# Designing a minibinder against a Dabb family protein

The target is a Dabb family protein from Saccharopolyspora, or possibly one domain of it.

Target sequence: MKHRVHPQDGEVLMTLQHVVAFRFGNEPTDDQLAEMRAGIESLTTIGEARTIRFGPDLTGQRTRGYSHLLLMEFDDEQSLQRYQRDPVHQRFAAWIAAHDVTLLVFDYHLDDRTIIWPKD

Starting 68-residue minibinder: SRAEEFRRLLEILERRFEKVETPEEADALRKEAFRLYRETGSRPSPVRFGLPDLFFRVVVKLQELKAQ

The predicted pose of the binder on its target:
């Protein structure tokens, strides 16, 4: 009942959620996953993303072969665009291309229209 | 200090990168940069980000050299 937090007065937090699912053409080795994680961590040096979360799918159900998910949060579309044009991002994209990885990408706003609160 | 040692090692790898001319040299440097990165541990630091930055620049260089 009391576990929902209202926005504070005078502040409306609107963020852009950048969601990336990864499907590897071949089962990645532990070394390749470590390299990928390092690349994702390096994306923080661009200075645009508020948060970055990355990890494997838990259950393997209805994944269509996608095995890992990256979740990034940005202030707005302009922040996302600066991130995507950054040389650090471009070099990580080159690593992705070198490892036969297919991406599925969603971008959507996290705000009161997209948040569905549980009923009490 | 260990942080100073990693910084010096990164400088050595950067100079080596300036001299890379073959895919074999690039591949060796790529591996060494990532090996050293893993030795820095899991927490972010200025040295920790410099090594992945070099690693991914070497990845691009290796792709360019292979396209020759």
């Amino acid at each position: 009942m009391k576990h929902r937090v209202h926005p504070q007065d005078g502040e409306v937090l609107m963020t852009l959620q950048h969601v990336v699912a990864f499907r590897f053409g071949n089962e990645p080795t532990d070394d390749q996953l470590a390299e990928m994680r390092a690349g994702i961590e390096s994306l923080t040096t661009i200075g645009e993303a508020r948060t970055i979360r990355f990890g494997p799918d838990l259950t393997g159900q209805r994944t269509r072969g996608y095995s890992h998910l990256l979740l990034m949060e940005f202030d707005d579309e302009q922040s996302l665009q600066r991130y995507q044009r950054d040389p650090v991002h471009q070099r990580f994209a080159a690593w992705i291309a070198a490892h036969d990885v297919t991406l599925l990408v969603f971008d959507y706003h996290l705000d009161d229209r997209t948040i569905i609160w549980p009923k009490d | 200090s260990r942080a100073e040692e990693f910084r010096r090692l990164l400088e050595i790898l950067e100079r080596r990168f300036e001299k890379v001319e073959t895919p074999e040299e690039a591949d060796a440097l790529r591996k060494e940069a990532f090996r050293l990165y893993r030795e820095t541990g899991s927490r972010p630091s200025p040295v920790r980000f410099g090594l992945p930055d070099l690693f991914f620049r070497v990845v691009v260089k290796l792709q360019e050299l292979k396209a020759q």

The site is helical. One stretch of the target supplies acidic D31, E35 and E41 alongside small A34, A38, G39, S42 and T45; another supplies R91, F92, A94, W95 and A98. The binder faces them with its helices 2 and 3.

All structures and binding changes here are computational predictions, unconfirmed by measurement. Each binder mutant is compared with the current lead, initially the starting design.

## F34K and P52T

Problem: Would you expect F34K with P52T to destabilise the complex?

Solution: Yes, it is predicted to be greatly destabilised. Binder F34, in helix 2, rests against target A34, E35 and A38, while P52, in helix 3, grazes target A38 and S42. The mutant has no reliable modelled pose. Lysine may cover the alanines poorly, but neither mutation is tested alone.

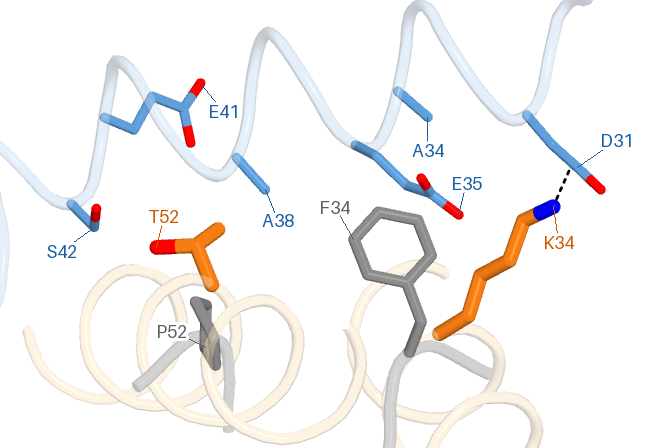
F34K and P52T near target A34, E35, A38 and S42, with old side chains gray, new ones orange and target residues blue. In every panel, a dashed line is a polar contact in that particular model; the text goes by what most predictions agree on, which may be fewer bonds.

## Q63F

Problem: Does the Q63F mutant lose predicted affinity?

Solution: Yes, predicted affinity is lost. Binder Q63, in helix 3, hydrogen-bonds to the backbone of target A94. Phenylalanine's side chain cannot do this and may be too bulky here, though the mutant's placement is too uncertain to tell.

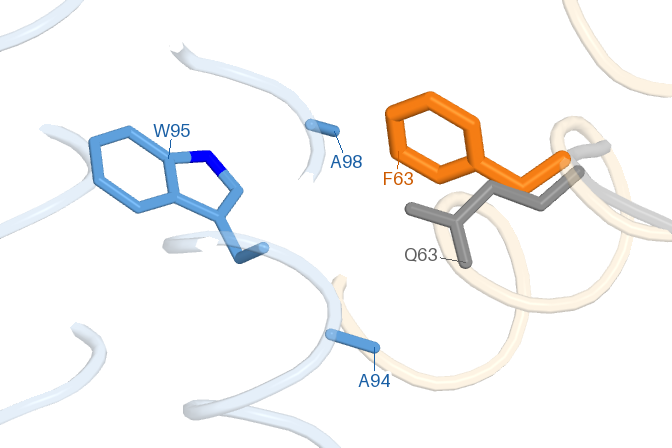
Q63F laid onto the earlier pose, beside target A94, W95 and A98.

## F34Y and F56S

Problem: With F34Y and F56S, is the binder predicted to become less sticky?

Solution: Yes, it is predicted to be far less sticky. Binder F56, in helix 3, nestles against target G39, R91, F92 and W95. Serine probably leaves that space unfilled, although the hydroxyl added at binder position 34 could also matter. No dependable pose emerges.

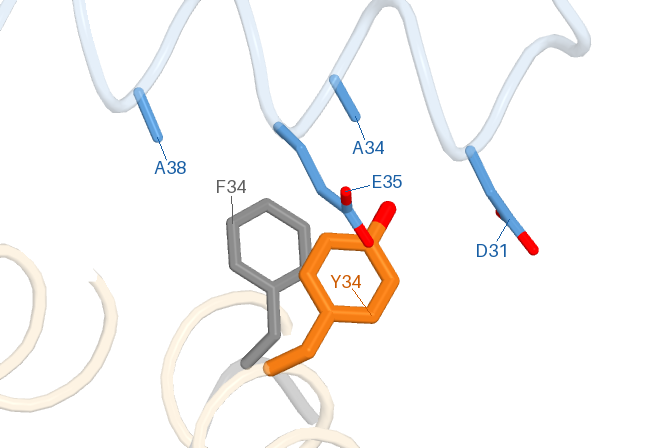
F34Y laid onto the earlier pose, near target D31, A34, E35 and A38.

## R30L and F49M

Problem: Is R30L with F49M predicted to be affinity-enhancing, affinity-reducing or neutral?

Solution: Strongly affinity-reducing, by prediction. Binder R30, in helix 2, forms a salt bridge with target E35, and F49, in helix 3, lies against target E41, S42 and T45. Leucine lacks the charge and methionine the flat ring; either loss might explain why the mutant cannot be confidently placed.

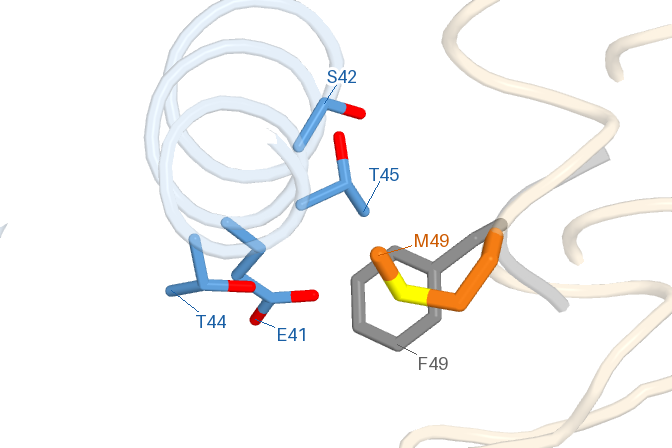
F49M laid onto the earlier pose, near target E41, S42 and T45.

## P52H and V60W

Problem: Would you expect P52H with V60W to destabilise the complex?

Solution: Yes, a large destabilisation is predicted. Binder P52 skims target A38 and S42, and V60, in helix 3, leans on target R91. Both mutations introduce larger aromatic rings, so crowding is plausible, but there is no trustworthy pose to show it.

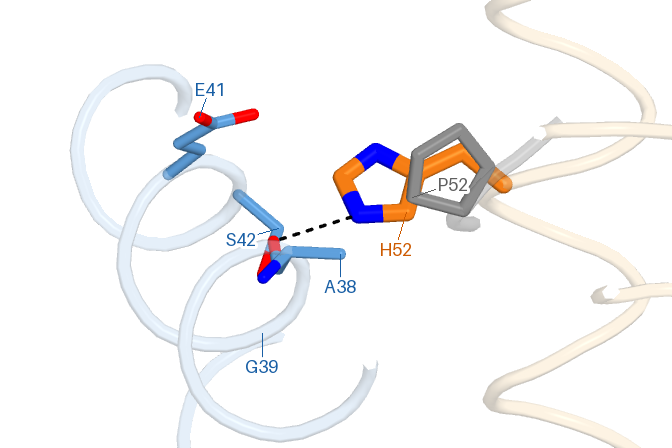
P52H beside target A38, G39, E41 and S42.

## F49H and F55L

Problem: Does the mutant with F49H and F55L lose predicted affinity?

Solution: Yes, predicted affinity falls. Binder F55, in helix 3, contacts target E35 and W95, and leucine may cover them less well. Histidine also puts a more polar ring where F49 meets target E41, S42 and T45. The new contacts, and each mutation's share, are unresolved.

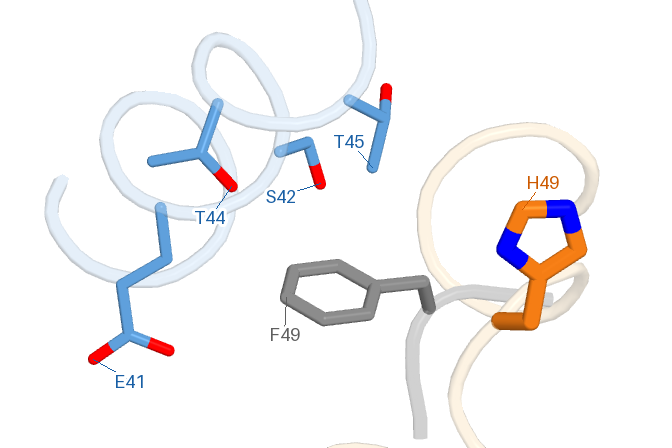
F49H laid onto the earlier pose, near target E41, S42 and T45.

## Y37W and F55Y

Problem: With Y37W and F55Y, is the binder predicted to become less sticky?

Solution: Yes, much less sticky in the model. Binder Y37, in helix 2, touches target A38 and hydrogen-bonds to target E41. Tryptophan removes its hydroxyl, while F55Y adds one near target E35 and W95. Either could spoil the fit, and no convincing pose results.

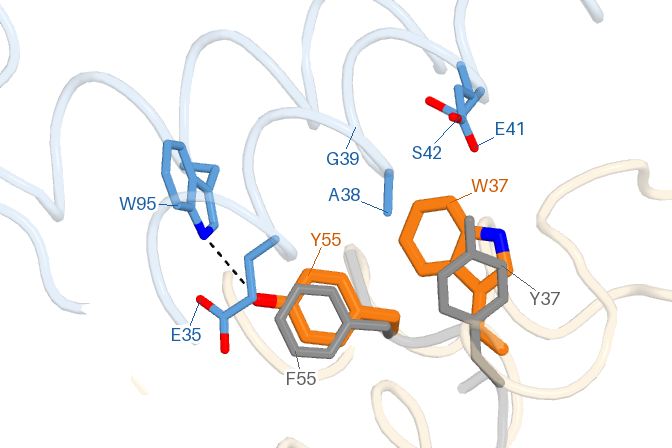
Y37W and F55Y with target E35, A38, E41 and W95.

## F55R

Problem: Is F55R predicted to enhance affinity, reduce it or be neutral?

Solution: It sharply reduces predicted affinity. Arginine could in principle pair with target E35, yet the mutant finds no well-defined pose. This suggests that charge cannot replace the hydrophobic ring against target E35 and W95.

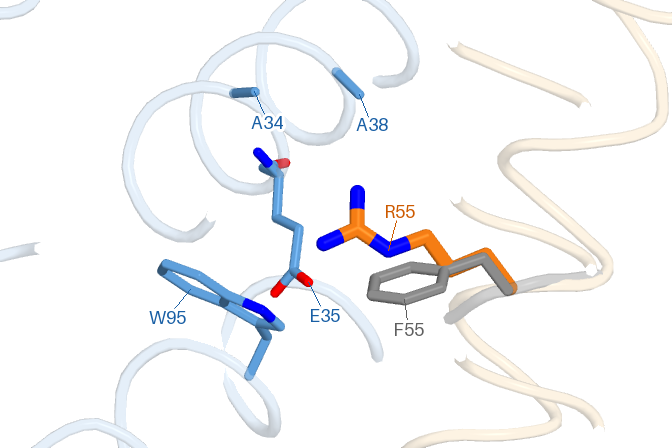
F55R laid onto the earlier pose, near target E35, A38 and W95.

## Q63I

Problem: Would you expect Q63I to destabilise the complex?

Solution: No, the complex is predicted to be stabilised, and this mutant becomes the current lead. The hydrogen bond to target A94 gives way to nonpolar contact with target A98. Since Q63F also removes that bond, shape probably separates them: branched isoleucine seems to fit where a ring does not.

Elsewhere, binder P52 settles against target A38 and E41, binder F34 trades target E35 and A38 for D31, and binder R30 loses its salt bridge.

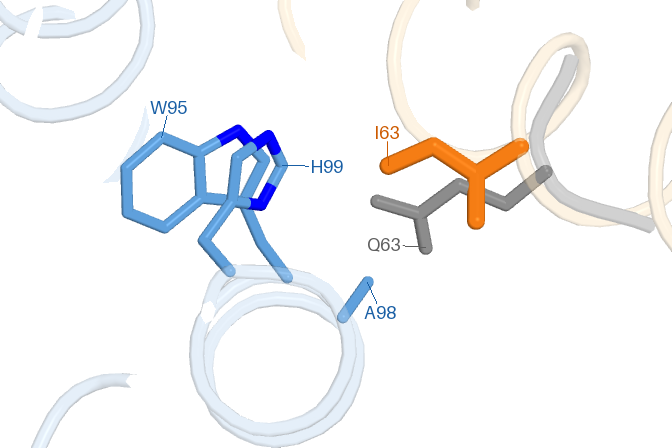
Q63I near target W95, A98 and H99, with the old binder laid onto the new pose.

## Y37F and I63V

Problem: Does the mutant with Y37F and I63V lose predicted affinity?

Solution: Yes, the predicted loss is large. Binder F37 contacts target A34 and A38 but, lacking the hydroxyl, loses the hydrogen bond to target E41. The shorter V63 only brushes target A98 and H99. Both losses may contribute.

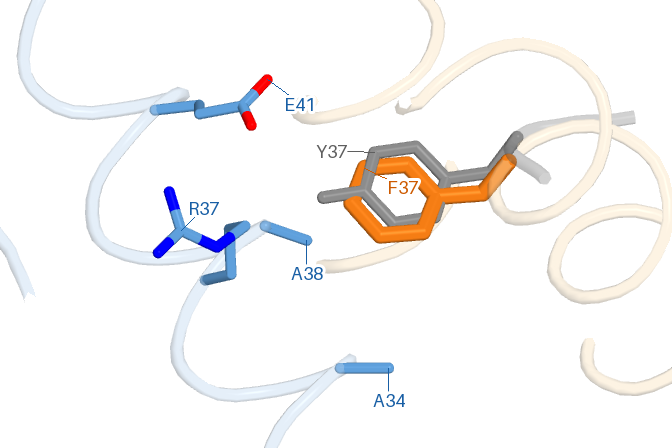
Y37F beside target A34, R37, A38 and E41.

## E24A and L51A

Problem: With E24A and L51A, is the binder predicted to become less sticky?

Solution: No, it is predicted to become stickier, and both mutations join Q63I in the current lead. Neither binder position 24, in helix 2, nor 51, in helix 3, consistently touches the target before or after. Binder F34 loses its contact with target D31. The contacts do not explain this gain.

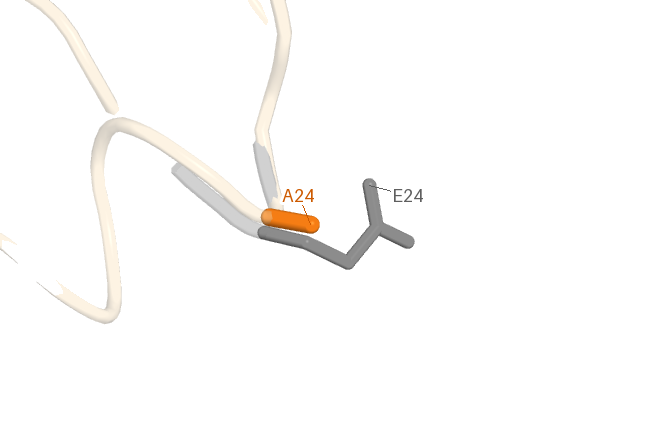
E24A, with no target residue close enough to be drawn.

## D53N and R57F

Problem: Is D53N with R57F predicted to be affinity-enhancing, affinity-reducing or neutral?

Solution: Affinity-reducing, by prediction. In helix 3, binder N53 keeps contact with target S42 and adds a hydrogen bond to target T45. Binder F57 meets target V88 and R91, removing a positive charge near the latter. These changes look helpful, but binder R48 loses its salt bridge to target E41, which may outweigh them.

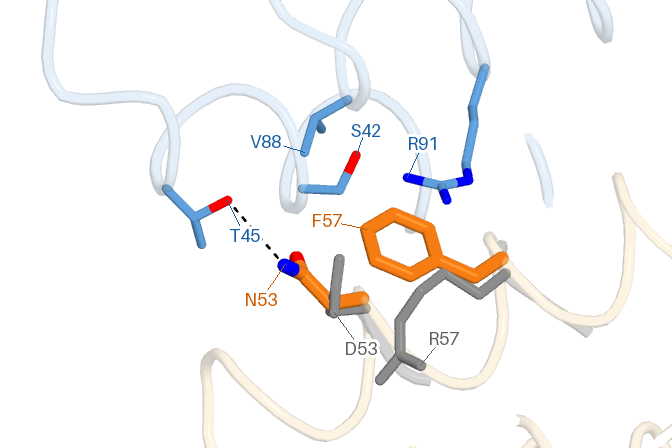
D53N and R57F with target S42, T45, V88 and R91.

## R57M and I63V

Problem: Would you expect R57M with I63V to destabilise the complex?

Solution: Yes, severe destabilisation is predicted. Binder M57 still lies against target R91, without the like-charge pairing, but V63 hardly reaches target A98 and H99, and the pose shifts. Both mutants carrying I63V fare badly, which casts suspicion on valine without isolating it.

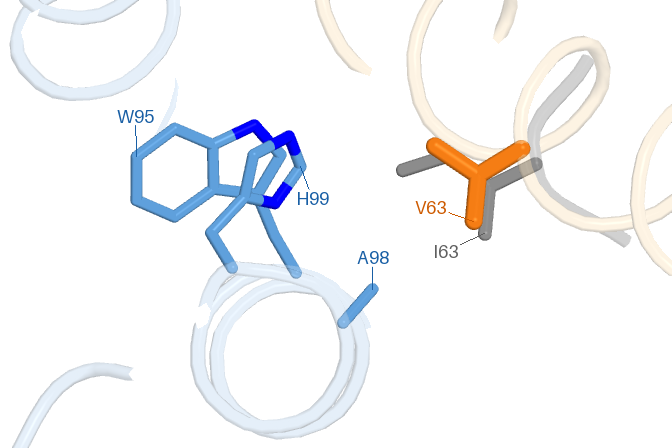
I63V near target W95, A98 and H99.

## D53T

Problem: Does the D53T mutant lose predicted affinity?

Solution: No, predicted affinity is roughly preserved. Threonine touches target S42 just as aspartate does, suggesting that the negative charge is dispensable in this design. The current lead keeps D53.

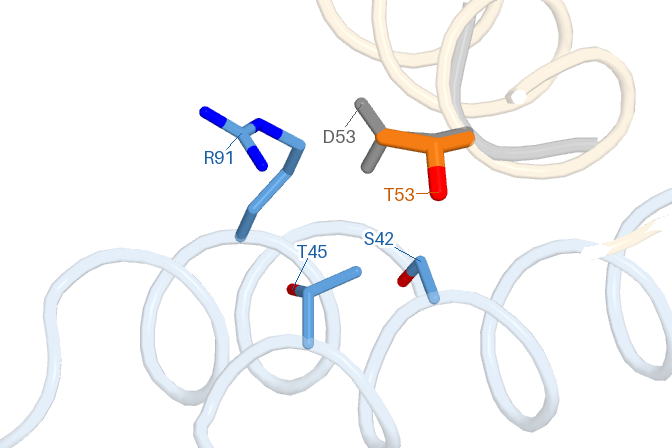
D53T beside target S42, T45 and R91.

## P52W

Problem: With P52W, is the binder predicted to become less sticky?

Solution: Yes, it is predicted to be far less sticky. Binder P52 now sits against target A38 and E41. Tryptophan's rigid double ring is probably too large for that space, although its own contacts cannot be reliably modelled.

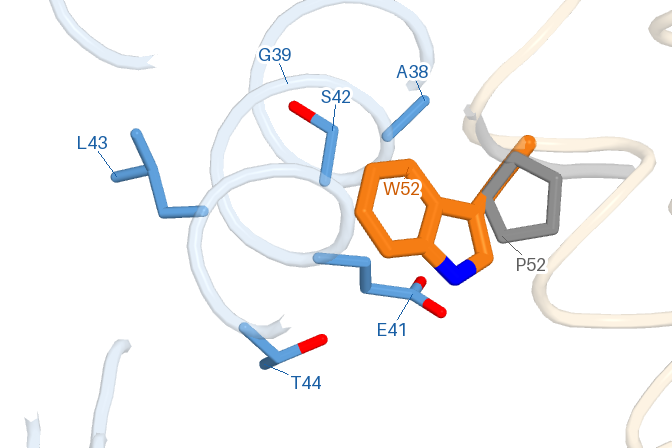
P52W laid onto the earlier pose, near target A38, G39, E41 and S42.

## E39A and I63A

Problem: Is E39A with I63A predicted to enhance affinity, reduce it or be neutral?

Solution: It reduces predicted affinity. Binder position 39, in helix 2, has no lasting target contact either way, whereas A63 loses isoleucine's contact with target A98. That lost reach is the likelier cause, though E39A could act indirectly.

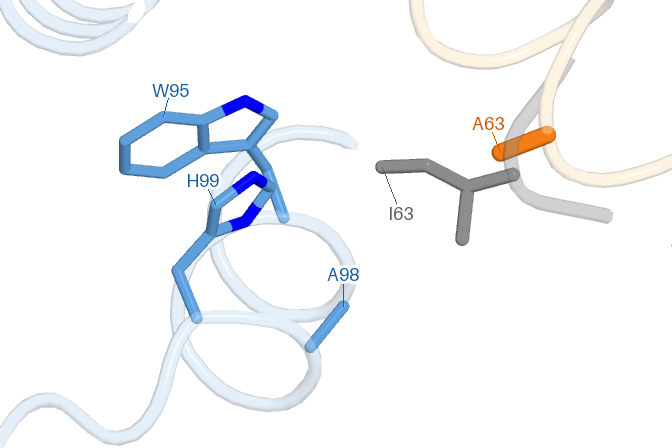
I63A near target W95, A98 and H99.

## V60L

Problem: Would you expect V60L to destabilise the complex?

Solution: Yes, it is predicted to be strongly destabilised. Binder V60 presses against target R91, while L60, despite being larger, only grazes target R91 and A94. Valine's compact shape, branching close to the backbone, appears to matter more than added hydrophobic bulk.

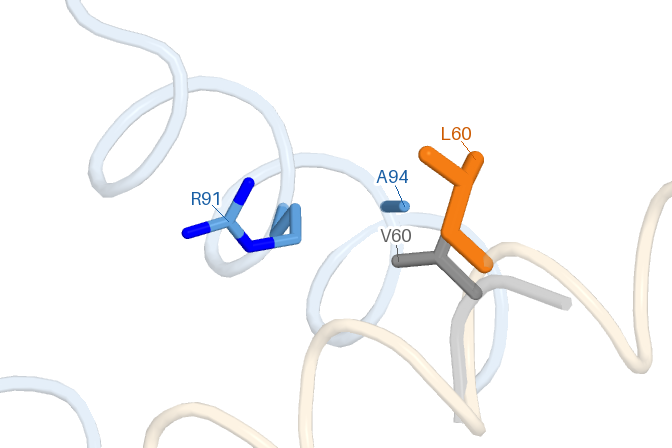
V60L near target R91 and A94, with the old binder laid onto the new pose.

## F49R and P52L

Problem: Does the mutant with F49R and P52L lose predicted affinity?

Solution: No, it gains predicted affinity, and both mutations enter the current lead. Binder F49 has no persistent target contact by this stage, whereas R49 reaches target T45. Binder L52 keeps target A38 and E41 and adds S42, perhaps filling the space without crowding it. Neither mutation can be credited alone.

Elsewhere, binder R30 regains its salt bridge to target E35, and F34 again meets target E35 and A38. Binder D53, F55 and F56 lose contacts with target S42, A38 and E35, respectively.

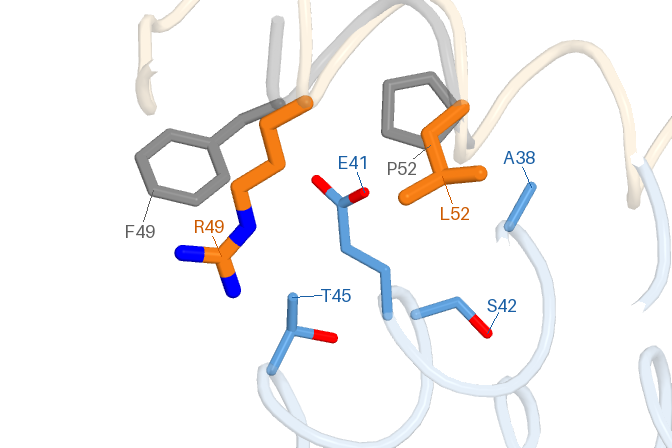
P52L and F49R near target A38, E41, S42 and T45, with the old binder laid onto the new pose.

## What this target wants from a binder

The best design carries E24A, F49R, L51A, P52L and Q63I. It has a confidently modelled interface and is predicted to bind far better than the start.

Final sequence: SRAEEFRRLLEILERRFEKVETPAEADALRKEAFRLYRETGSRPSPVRRGALDLFFRVVVKLIELKAQ

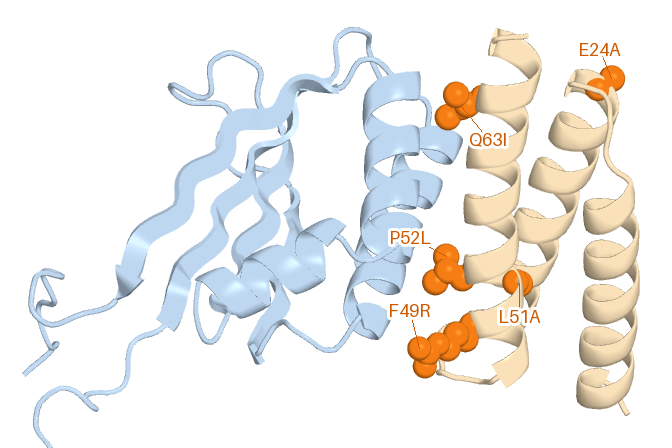
The final complex, with the target pale blue, the binder pale orange and side chains that differ from the start as orange spheres.

The predictions favor a hydrophobic centre on binder helix 3: F56 against target A38, G39, R91, F92 and W95, F55 against target E35, and V59 against target W95. Around it they favor closely sized aliphatic side chains, with V60 on target R91, I63 on target A94 and A98, and L52, in company with R49, along the target stretch from A38 to T45.

On binder helix 2, they favor F34 over the target's alanines and Y37 hydrogen-bonded to target E41. Binder R30, R38 and R48 pair with target E35, D31 and E41, respectively. Binder D53 pairs with target R91, though threonine is tolerated there in an earlier lead.

The predictions argue against tryptophan at binder position 52, arginine at 55, leucine at 60 and phenylalanine at 63. Less directly, the paired mutations warn against shrinking F56 or I63, or giving up the polar contacts with target E41.